# Side-chain swaps in a minibinder against glutathione peroxidase

The target was glutathione peroxidase from Pseudomonadota.

Target sequence: MLKKILVLLITLCTTQAVMSAECPKVLNARLNNLNGDSIDFCDYQGKVILAVNTASYCGNTPQYEALETLFQKYSEKDFVVIGFPANNFGNQEPGSNEDIQDFCQLNYGVSFTMIEKTDVVGPKSNPIFAELQAMTGDSPSWNFHKYLISRDGTHAFSFSSSMNPMNAKLVKQLEQLLQ

Starting binder sequence: QPPLTQAEARKAVQKEFMEANGYDYDGEPDEDDENSPGRMPREVDEEYSKLMQAVWELQKELRQ

Here is the predicted structure of the unmutated complex.
Amino acid sequence: MLKKILVLLITLCTTQAVMSAECPKVLNARLNNLNGDSIDFCDYQGKVILAVNTASYCGNTPQYEALETLFQKYSEKDFVVIGFPANNFGNQEPGSNEDIQDFCQLNYGVSFTMIEKTDVVGPKSNPIFAELQAMTGDSPSWNFHKYLISRDGTHAFSFSSSMNPMNAKLVKQLEQLLQ
Amino acid sequence: QPPLTQAEARKAVQKEFMEANGYDYDGEPDEDDENSPGRMPREVDEEYSKLMQAVWELQKELRQ
């Protein structure tokens, strides 16, 4: 009788501990999109995320085309692209949130989530990019730096600003994470 | 023939700039292509940035 009660108590403790999981640090943030709507990044758990710092007036800005293509190709496989407009590099994102939204929609047909303008480097960096830099050891050095984030938010992979989003190395890593 | 849309006109200005500066814009991914738009020197990127910002500001004025 006492031995059966002890085994039952241990079983209950182990199952309860397994059921209690916090949002991973890289996703433990709330930011606004370009419309001012609150985005809880904890809601992205279970999805592979491509996080990209963006600008409207960059030689890399045509990469929006490939980002949209990648998003459309994998969107039904628990994949999202999230754009983070930033003015940190070359002052190439000076506009308002409304200006950025109009630019992306009218020129590139962007349909993936775009966050309101934040810093992506330095002491005022948004918490998502601050943690991505810590996880990977790589900071953005120019507009259109890319990070892939695993479904459970425990791993991240860094890709340079010059790499097109449809590059075979990036797509291979994405497909591995989607398995 | 219908006139170019604003997006088409912007893309034409972009293409003309890239070609005039020795860059071949084709939209294909190529990390090793030094003529890719994403590999332009910073000073060329700055000139491009000012041009494309001016194009966008003009297009916004015309839509009002």
């Amino acid at each position: 009788m006492l031995k059966k009660i002890l085994v039952l108590l241990i079983t209950l403790c182990t199952t309860q501990a397994v059921m209690s999981a916090e949002c991973p640090k890289v996703l433990n943030a709330r930011l606004n999109n370009l419309n001012g709507d609150s985005i809880d990044f904890c809601d992205y758990q279970g999805k592979v995320i491509l996080a990209v710092n963006t600008a409207s007036y960059c030689g890399n800005t045509p990469q929006y085309e490939a980002l949209e293509t990648l998003f459309q190709k994998y969107s039904e496989k628990d994949f999202v692209v999230i754009g983070f407009p930033a003015n940190n590099f070359g002052n190439q994102e000076p506009g308002s949130n409304e200006d950025i939204q109009d630019f992306c929609q009218l020129n590139y047909g962007v349909s993936f989530t775009m966050i309101e303008k934040t810093d992506v480097v330095g002491p005022k960096s948004n918490p998502i990019f601050a943690e991505l830099q810590a996880m990977t050891g790589d900071s953005p050095s120019w507009n259109f730096h890319k990070y892939l984030i695993s479904r459970d938010g425990t791993h991240a992979f860094s890709f340079s600003s010059s790499m097109n989003p449809m590059n075979a190395k990036l797509v291979k890593q994405l497909e591995q994470l989607l398995q | 023939q219908p006139p170019l849309t604003q997006a088409e006109a912007r893309k034409a200005v972009q293409k003309e700039f890239m070609e005039a500066n020795g860059y071949d814009y084709d939209g294909e991914p190529d990390e090793d292509d030094e003529n890719s738009p994403g590999r332009m020197p910073r000073e060329v990127d700055e000139e491009y940035s000012k041009l494309m910002q001016a194009v966008w500001e003009l297009q916004k004025e015309l839509r009002q």

All structures and outcomes described here were predicted by computer, and none was measured in an experiment.

## Glycine in place of Asp26

The first mutant, with glycine in place of the binder's Asp26, came out level with the starting design in the prediction. Neither residue made steady contact with the target from this loop position, so the carboxylate appeared dispensable. The starting design remained the parent sequence, the best so far and the basis for the next mutant.

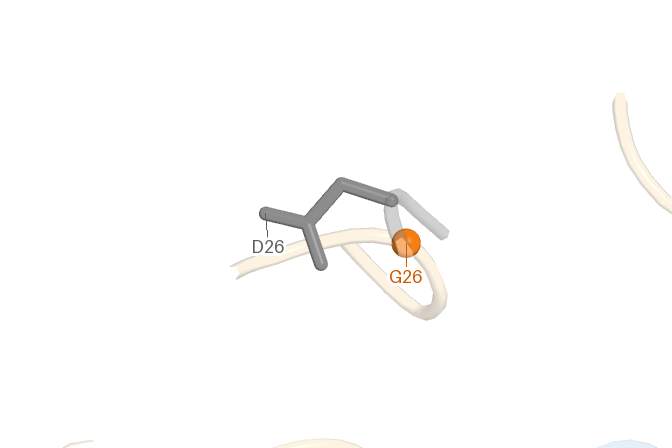
Glycine (orange) in place of Asp26 (gray), with no target residue (blue in these close-ups) near enough to be drawn. The close-ups each come from a single predicted structure, whose polar contacts are dashed; the description keeps to bonds found in a majority of the models.

## Asparagine in place of Glu31, leucine in place of Gln53

Asparagine in place of Glu31, together with leucine in place of Gln53, left the prediction about even. In the loop, a salt bridge to the target's Lys169 gave way to a faint contact with its Asn167. On helix 2, leucine lay against target Tyr57 as glutamine had. The salt bridge seemed to matter little, unless the two swaps offset each other.

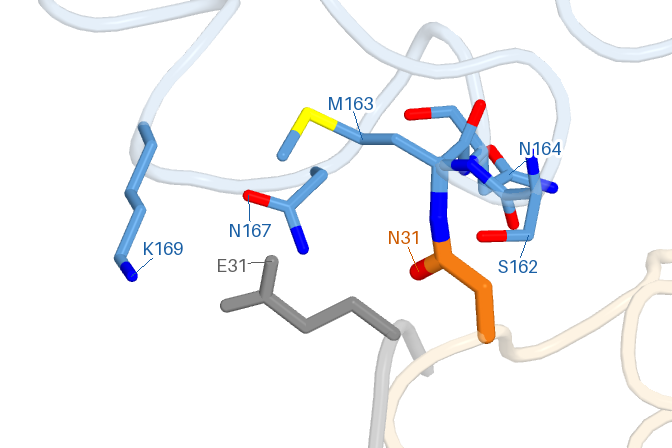
Asparagine in place of Glu31, near target Asn167 and Lys169.

## Aspartate in place of Pro29

With aspartate in place of Pro29, the mutant tied with the parent sequence. Proline had rested against target Asn164, which aspartate only brushed. The loop apparently did not depend on proline's rigid ring.

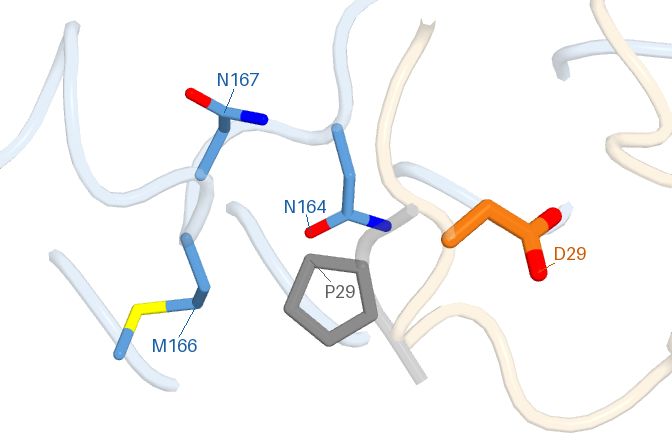
Aspartate in place of Pro29, beside target Asn164, Met166 and Asn167.

## Leucine in place of Arg42

Leucine in place of Arg42 came out behind in the prediction. Both side chains leaned on target Trp142 from helix 2, but farther along that helix Trp56 lost contact with target Leu106. Arginine's long chain and flat, charged tip may have suited an aromatic neighbour better than a short, branched group did.

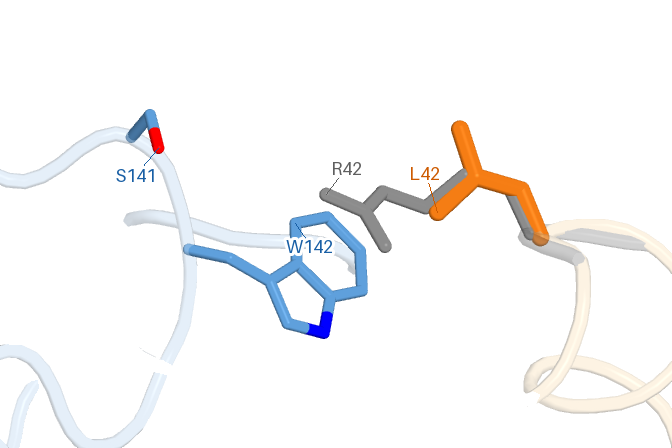
Leucine in place of Arg42, with target Ser141 and Trp142.

## Histidine in place of Pro37

Putting histidine in place of Pro37 made no clear difference to the prediction. This loop proline had only grazed the target's Gly59 and Asn60, and histidine found no lasting partner, so little changed at the interface.

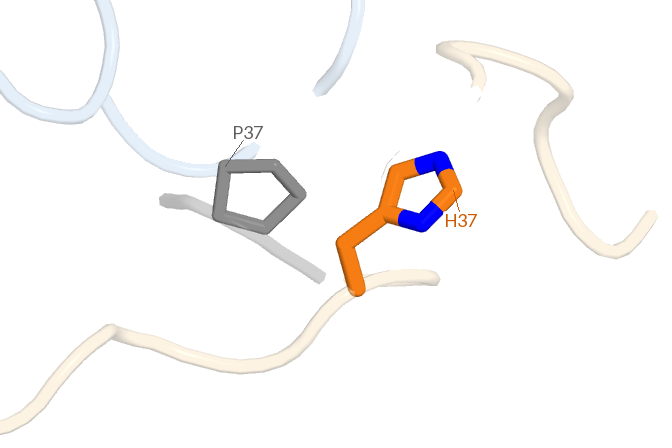
Histidine in place of Pro37, with the old binder overlaid on the new pose and no target residue in range.

## Serine in place of both Pro29 and Gly38

The mutant with serine in place of both Pro29 and Gly38 came out ahead in the prediction and became the parent sequence. Where proline had packed against target Asn164, Ser29 hydrogen-bonded to it through its backbone. Gly38 had merely skimmed target Asn60 and Ser162, whereas Ser38 hydrogen-bonded to the former and packed against the latter.

Elsewhere in the binder's loop, Gly27 and Asp30 gained hydrogen bonds to target Asn164, and Asp30 also to target Asn167, while Met40 left target Gly59. A better polar fit between the loop and this asparagine-rich surface probably helped, although neither swap could be credited alone.

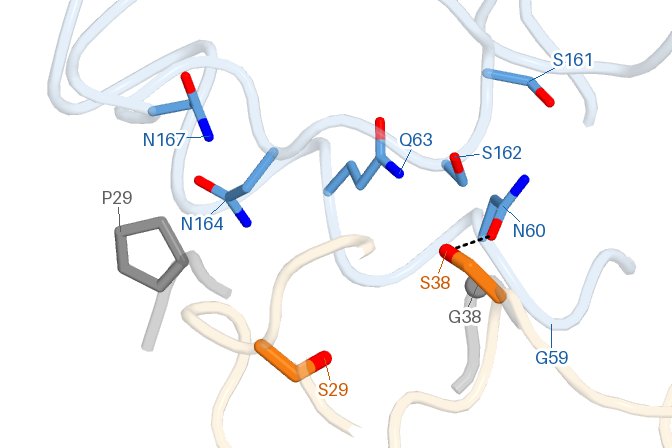
Serines in place of Pro29 and Gly38, with target Asn60, Ser162, Asn164 and Asn167.

## Glycine in place of Lys60

Glycine in place of Lys60 finished level with the parent sequence. Helix 2 lost its packing and salt bridge with target Asp99, but the binder's Glu57 also ceased to sit near that like charge, and its Ser38 gained a hydrogen bond to the backbone of target Ser162. These changes may have cancelled out.

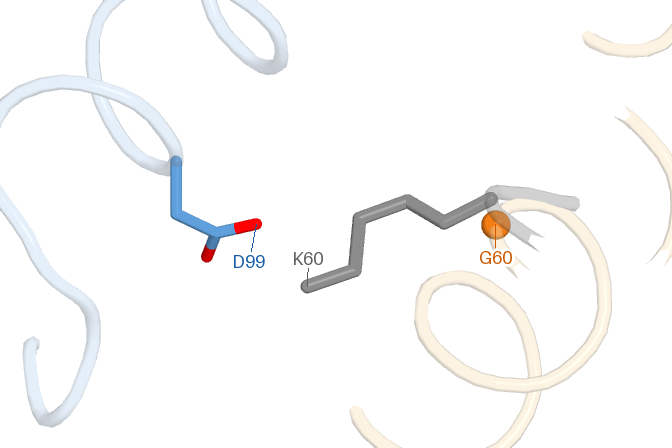
Glycine in place of Lys60, opposite target Asp99.

## Lysine in place of Trp56

Lysine in place of Trp56 came out far behind in the prediction. From helix 2, tryptophan had covered the target's Tyr57, Asp102, Phe103, Leu106 and Asn107 and hydrogen-bonded to its Asp99. Lysine retained only Tyr57. The binder shifted, its Arg10 leaving target Phe103 and Asn107 and its Lys11 losing a salt bridge to target Glu65. A slender, charged chain seemingly could not replace a broad ring on this partly aromatic patch, even with acidic residues nearby.

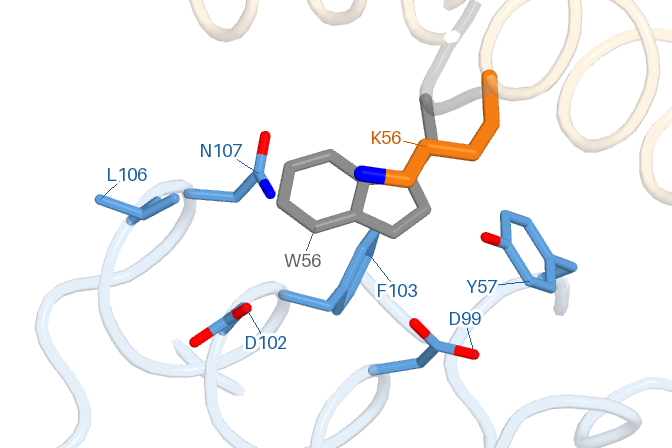
Lysine in place of Trp56, among target Tyr57, Asp99, Asp102, Phe103, Leu106 and Asn107.

## Leucine in place of Arg10

Leucine in place of Arg10 moved the design ahead in the prediction, and the swap joined the serines in the parent sequence. On helix 1, arginine had touched target Phe103 and Asn107, of which leucine kept Asn107. The neighbouring Lys11 gained a hydrogen bond to that residue's backbone and settled against target Tyr108. A compact, uncharged side chain may have let the helix seat more comfortably.

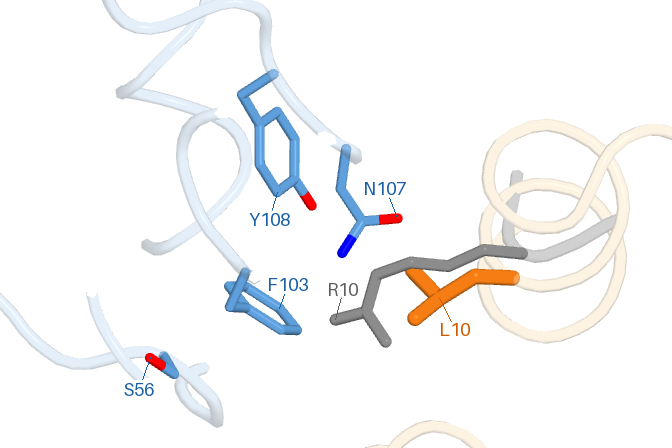
Leucine in place of Arg10, facing target Phe103, Asn107 and Tyr108.

## Alanine in place of Asp45

The prediction hardly moved with alanine in place of Asp45. This helix 2 aspartate had hydrogen-bonded to target Gln92 and the backbone of target Gly59, while alanine scarcely reached Gln92. The target's Tyr57 lost the binder's Ser49 as a partner but gained its Tyr48 and Met52, so new packing may have compensated for the missing polar contacts.

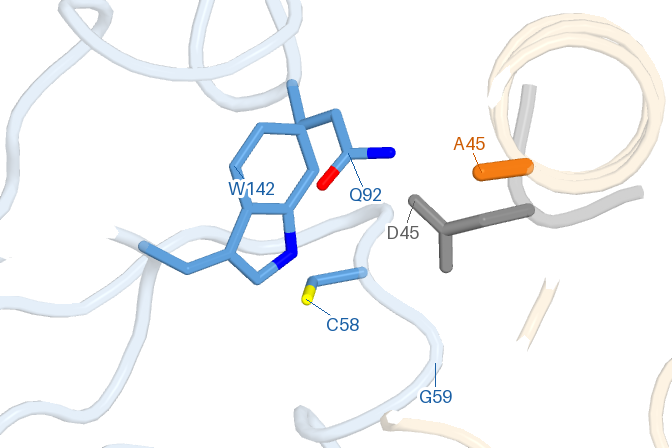
Alanine in place of Asp45, near target Gly59 and Gln92.

## Aspartate in place of Ala7

Aspartate in place of Ala7 put the mutant far behind in the prediction. Both residues made only light contact from helix 1 with target Leu106 and Asn107, so the contacts did not explain the drop. Aspartate's charge or its weaker tendency to form a helix may have been responsible.

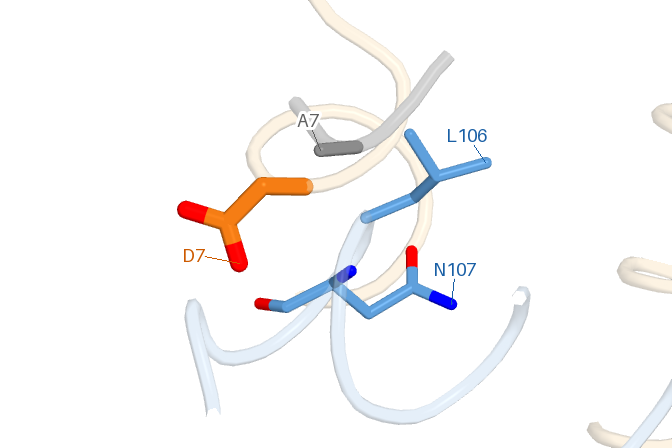
Aspartate in place of Ala7, beside target Leu106 and Asn107.

## Tryptophan in place of Gln14, serine in place of Gly27

A mutant combining tryptophan in place of Gln14 with serine in place of Gly27 came out far behind the parent sequence. On helix 1, a hydrogen bond to target Tyr108 was exchanged for packing against target Pro62. In the loop, position 27 lost its backbone hydrogen bond to target Asn164, as did Ser29. The binder moved, and its Lys11 let go of target Asn107 and Tyr108. Tryptophan's bulk, the loss of glycine's flexibility, or both could have been the cause.

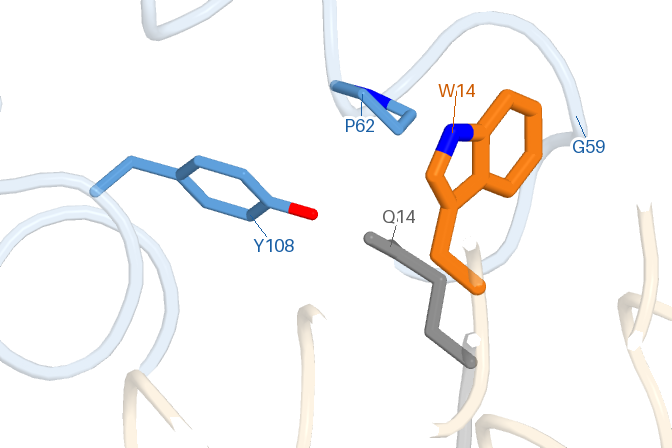
Tryptophan in place of Gln14, with target Gly59, Pro62 and Tyr108.

## Leucine in place of Met18

With leucine in place of Met18, the mutant came out ahead in the prediction and took over as the parent sequence. Either residue only just reached target Gly59 from helix 1, so the benefit was probably indirect. The binder's Leu10, Gln14 and Tyr48 gained packing against target Phe103, Pro62 and Tyr57, respectively, while its Ser29 and Asp30 lost hydrogen bonds to target Asn164. The less flexible leucine may have adjusted how the helices sat.

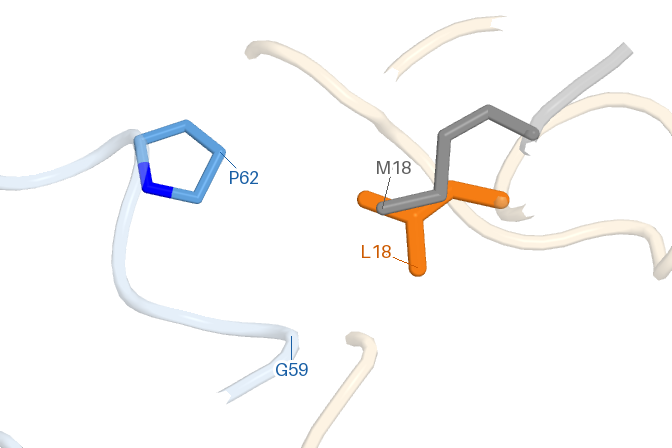
Leucine in place of Met18, near target Gly59 and Pro62.

## Isoleucine in place of Tyr25, leucine in place of Ser38

Isoleucine in place of Tyr25, paired with leucine in place of Ser38, fell far behind in the prediction. Tyrosine had lain against target Pro62, whereas isoleucine held no steady contact. Position 38, by now only loosely touching the target, stayed that way. The binder's Leu10, Gln14 and Pro37 also lost packing. Aromatic rings often pair well with proline, but the harm could have come from either loop swap.

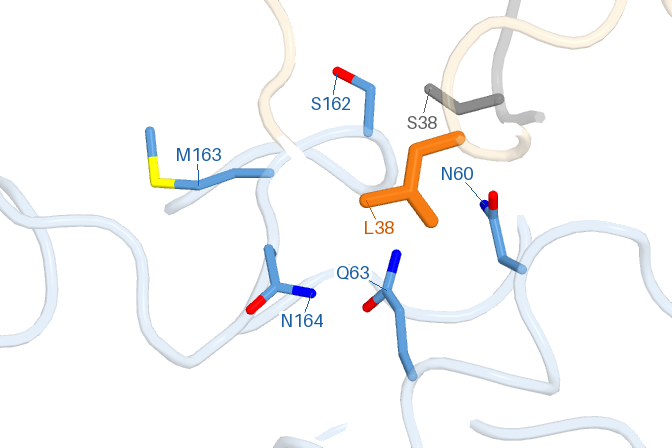
Leucine in place of Ser38 near target Asn60 and Ser162, with the old binder overlaid on the new pose.

## Lysine in place of Gly27

The prediction placed the mutant with lysine in place of Gly27 far behind the parent sequence. Glycine had brushed target Asn164, lysine found no stable partner, and the binder's Gln14, Pro37 and Tyr48 all lost some packing. So large an effect from so faint a contact suggested that the loop needed glycine's small size or backbone freedom, consistent with the earlier mutant carrying serine here.

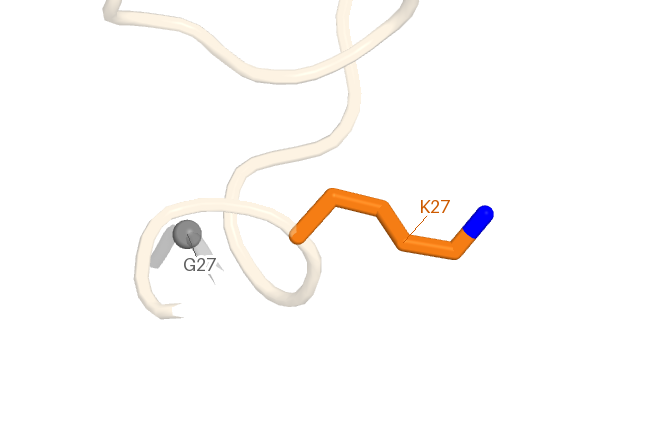
Lysine in place of Gly27, with no target residue close enough to show.

## Glycine in place of Ala7, leucine in place of Arg39

Together, glycine in place of Ala7 and leucine in place of Arg39 came out far behind in the prediction. Position 7 still grazed target Leu106 and Asn107, and loop position 39 had no steady contact before or after, so direct contacts offered no explanation. Glycine may have loosened helix 1, or arginine may have supported the binder's own fold.

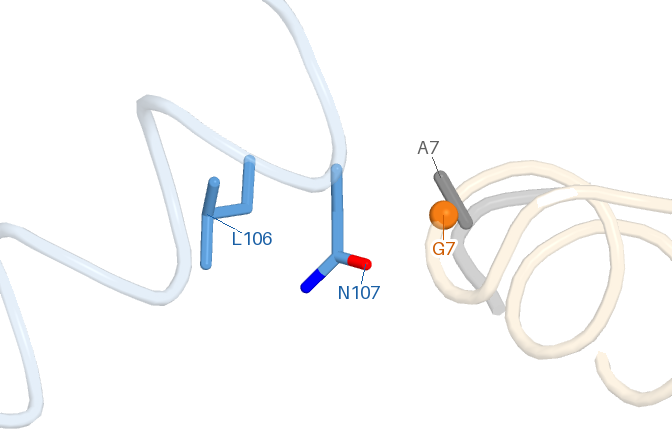
Glycine in place of Ala7, next to target Leu106 and Asn107.

## Leucine in place of Ala7

Leucine in place of Ala7 left the mutant far behind the parent sequence. It made fuller contact with target Asn107 than alanine had, but the binder's Leu10 lost target Phe103, and its Gln14 and Tyr25 lost target Pro62. Since leucine suits helices, size was the likelier problem, perhaps propping helix 1 away from the surface.

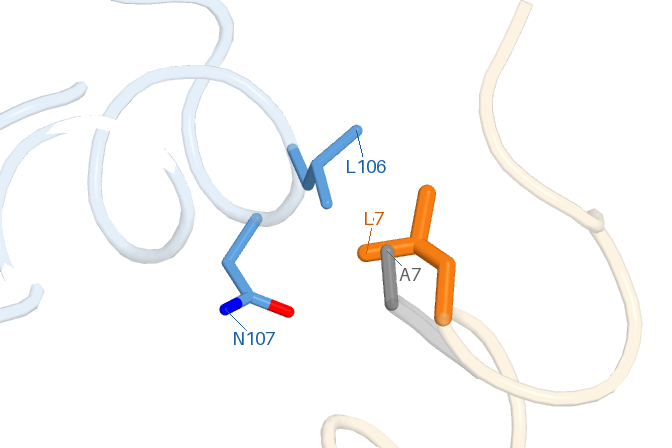
Leucine in place of Ala7, alongside target Leu106 and Asn107.

## Serine in place of Asp32

Serine in place of Asp32 came out roughly level in the prediction and was not kept. This loop aspartate had only glancing contact with target Ser162, Met163 and Asn167, and serine had none that lasted, suggesting that the charge contributed little.

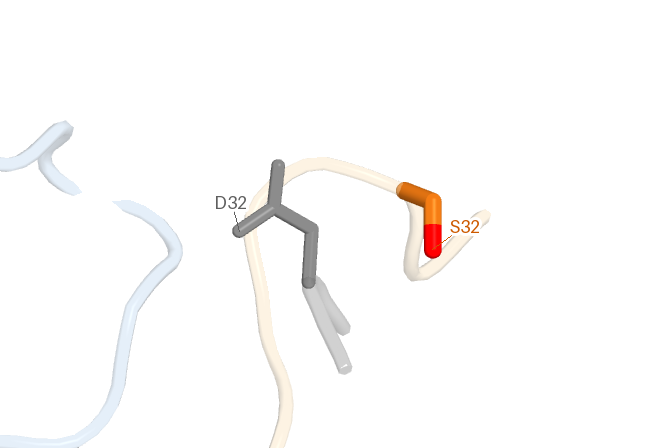
Serine in place of Asp32, with the old binder overlaid on the new pose and no target residue near enough to draw.

## The final design and what the target favored

The best design carried leucine in place of Arg10 and Met18, and serine in place of Pro29 and Gly38. It came out far ahead of the starting design, with a confidently predicted interface.

Final binder sequence: QPPLTQAEALKAVQKEFLEANGYDYDGESDEDDENSPSRMPREVDEEYSKLMQAVWELQKELRQ

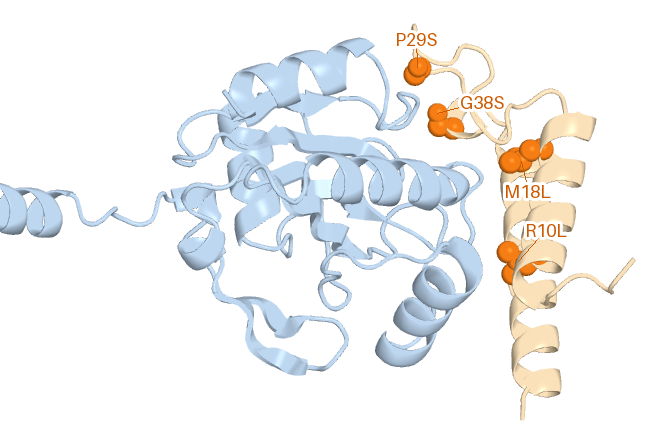
The final complex, with the target pale blue, the binder pale orange and the side chains changed from the start as orange spheres.

On the binder's helix 2, the predictions favored a large aromatic side chain at position 56, where tryptophan lay across target Tyr57, Asp102 and Phe103 and hydrogen-bonded to target Asp99. The binder's Tyr48, Ser49, Met52 and Gln53 also gathered around target Tyr57. Arginine was preferred to leucine at position 42, while the polar contacts of Asp45 and Lys60 could each be spared.

On helix 1, they favored a small, helix-forming alanine at position 7 and leucines at 10 and 18. Lys11 supplied a positive charge opposite target Glu65, and Gln14 a hydrogen bond to target Tyr108. In the loop, the favored combination was Tyr25 against target Pro62, glycine at 27 and small, polar serines at 29 and 38, although the support for Gln14, Tyr25 and the serines came from paired swaps.

For predicted binding, the clearest things to avoid were trading the ring at position 56 for lysine, adding bulk or negative charge at position 7, and putting a long, charged side chain at position 27.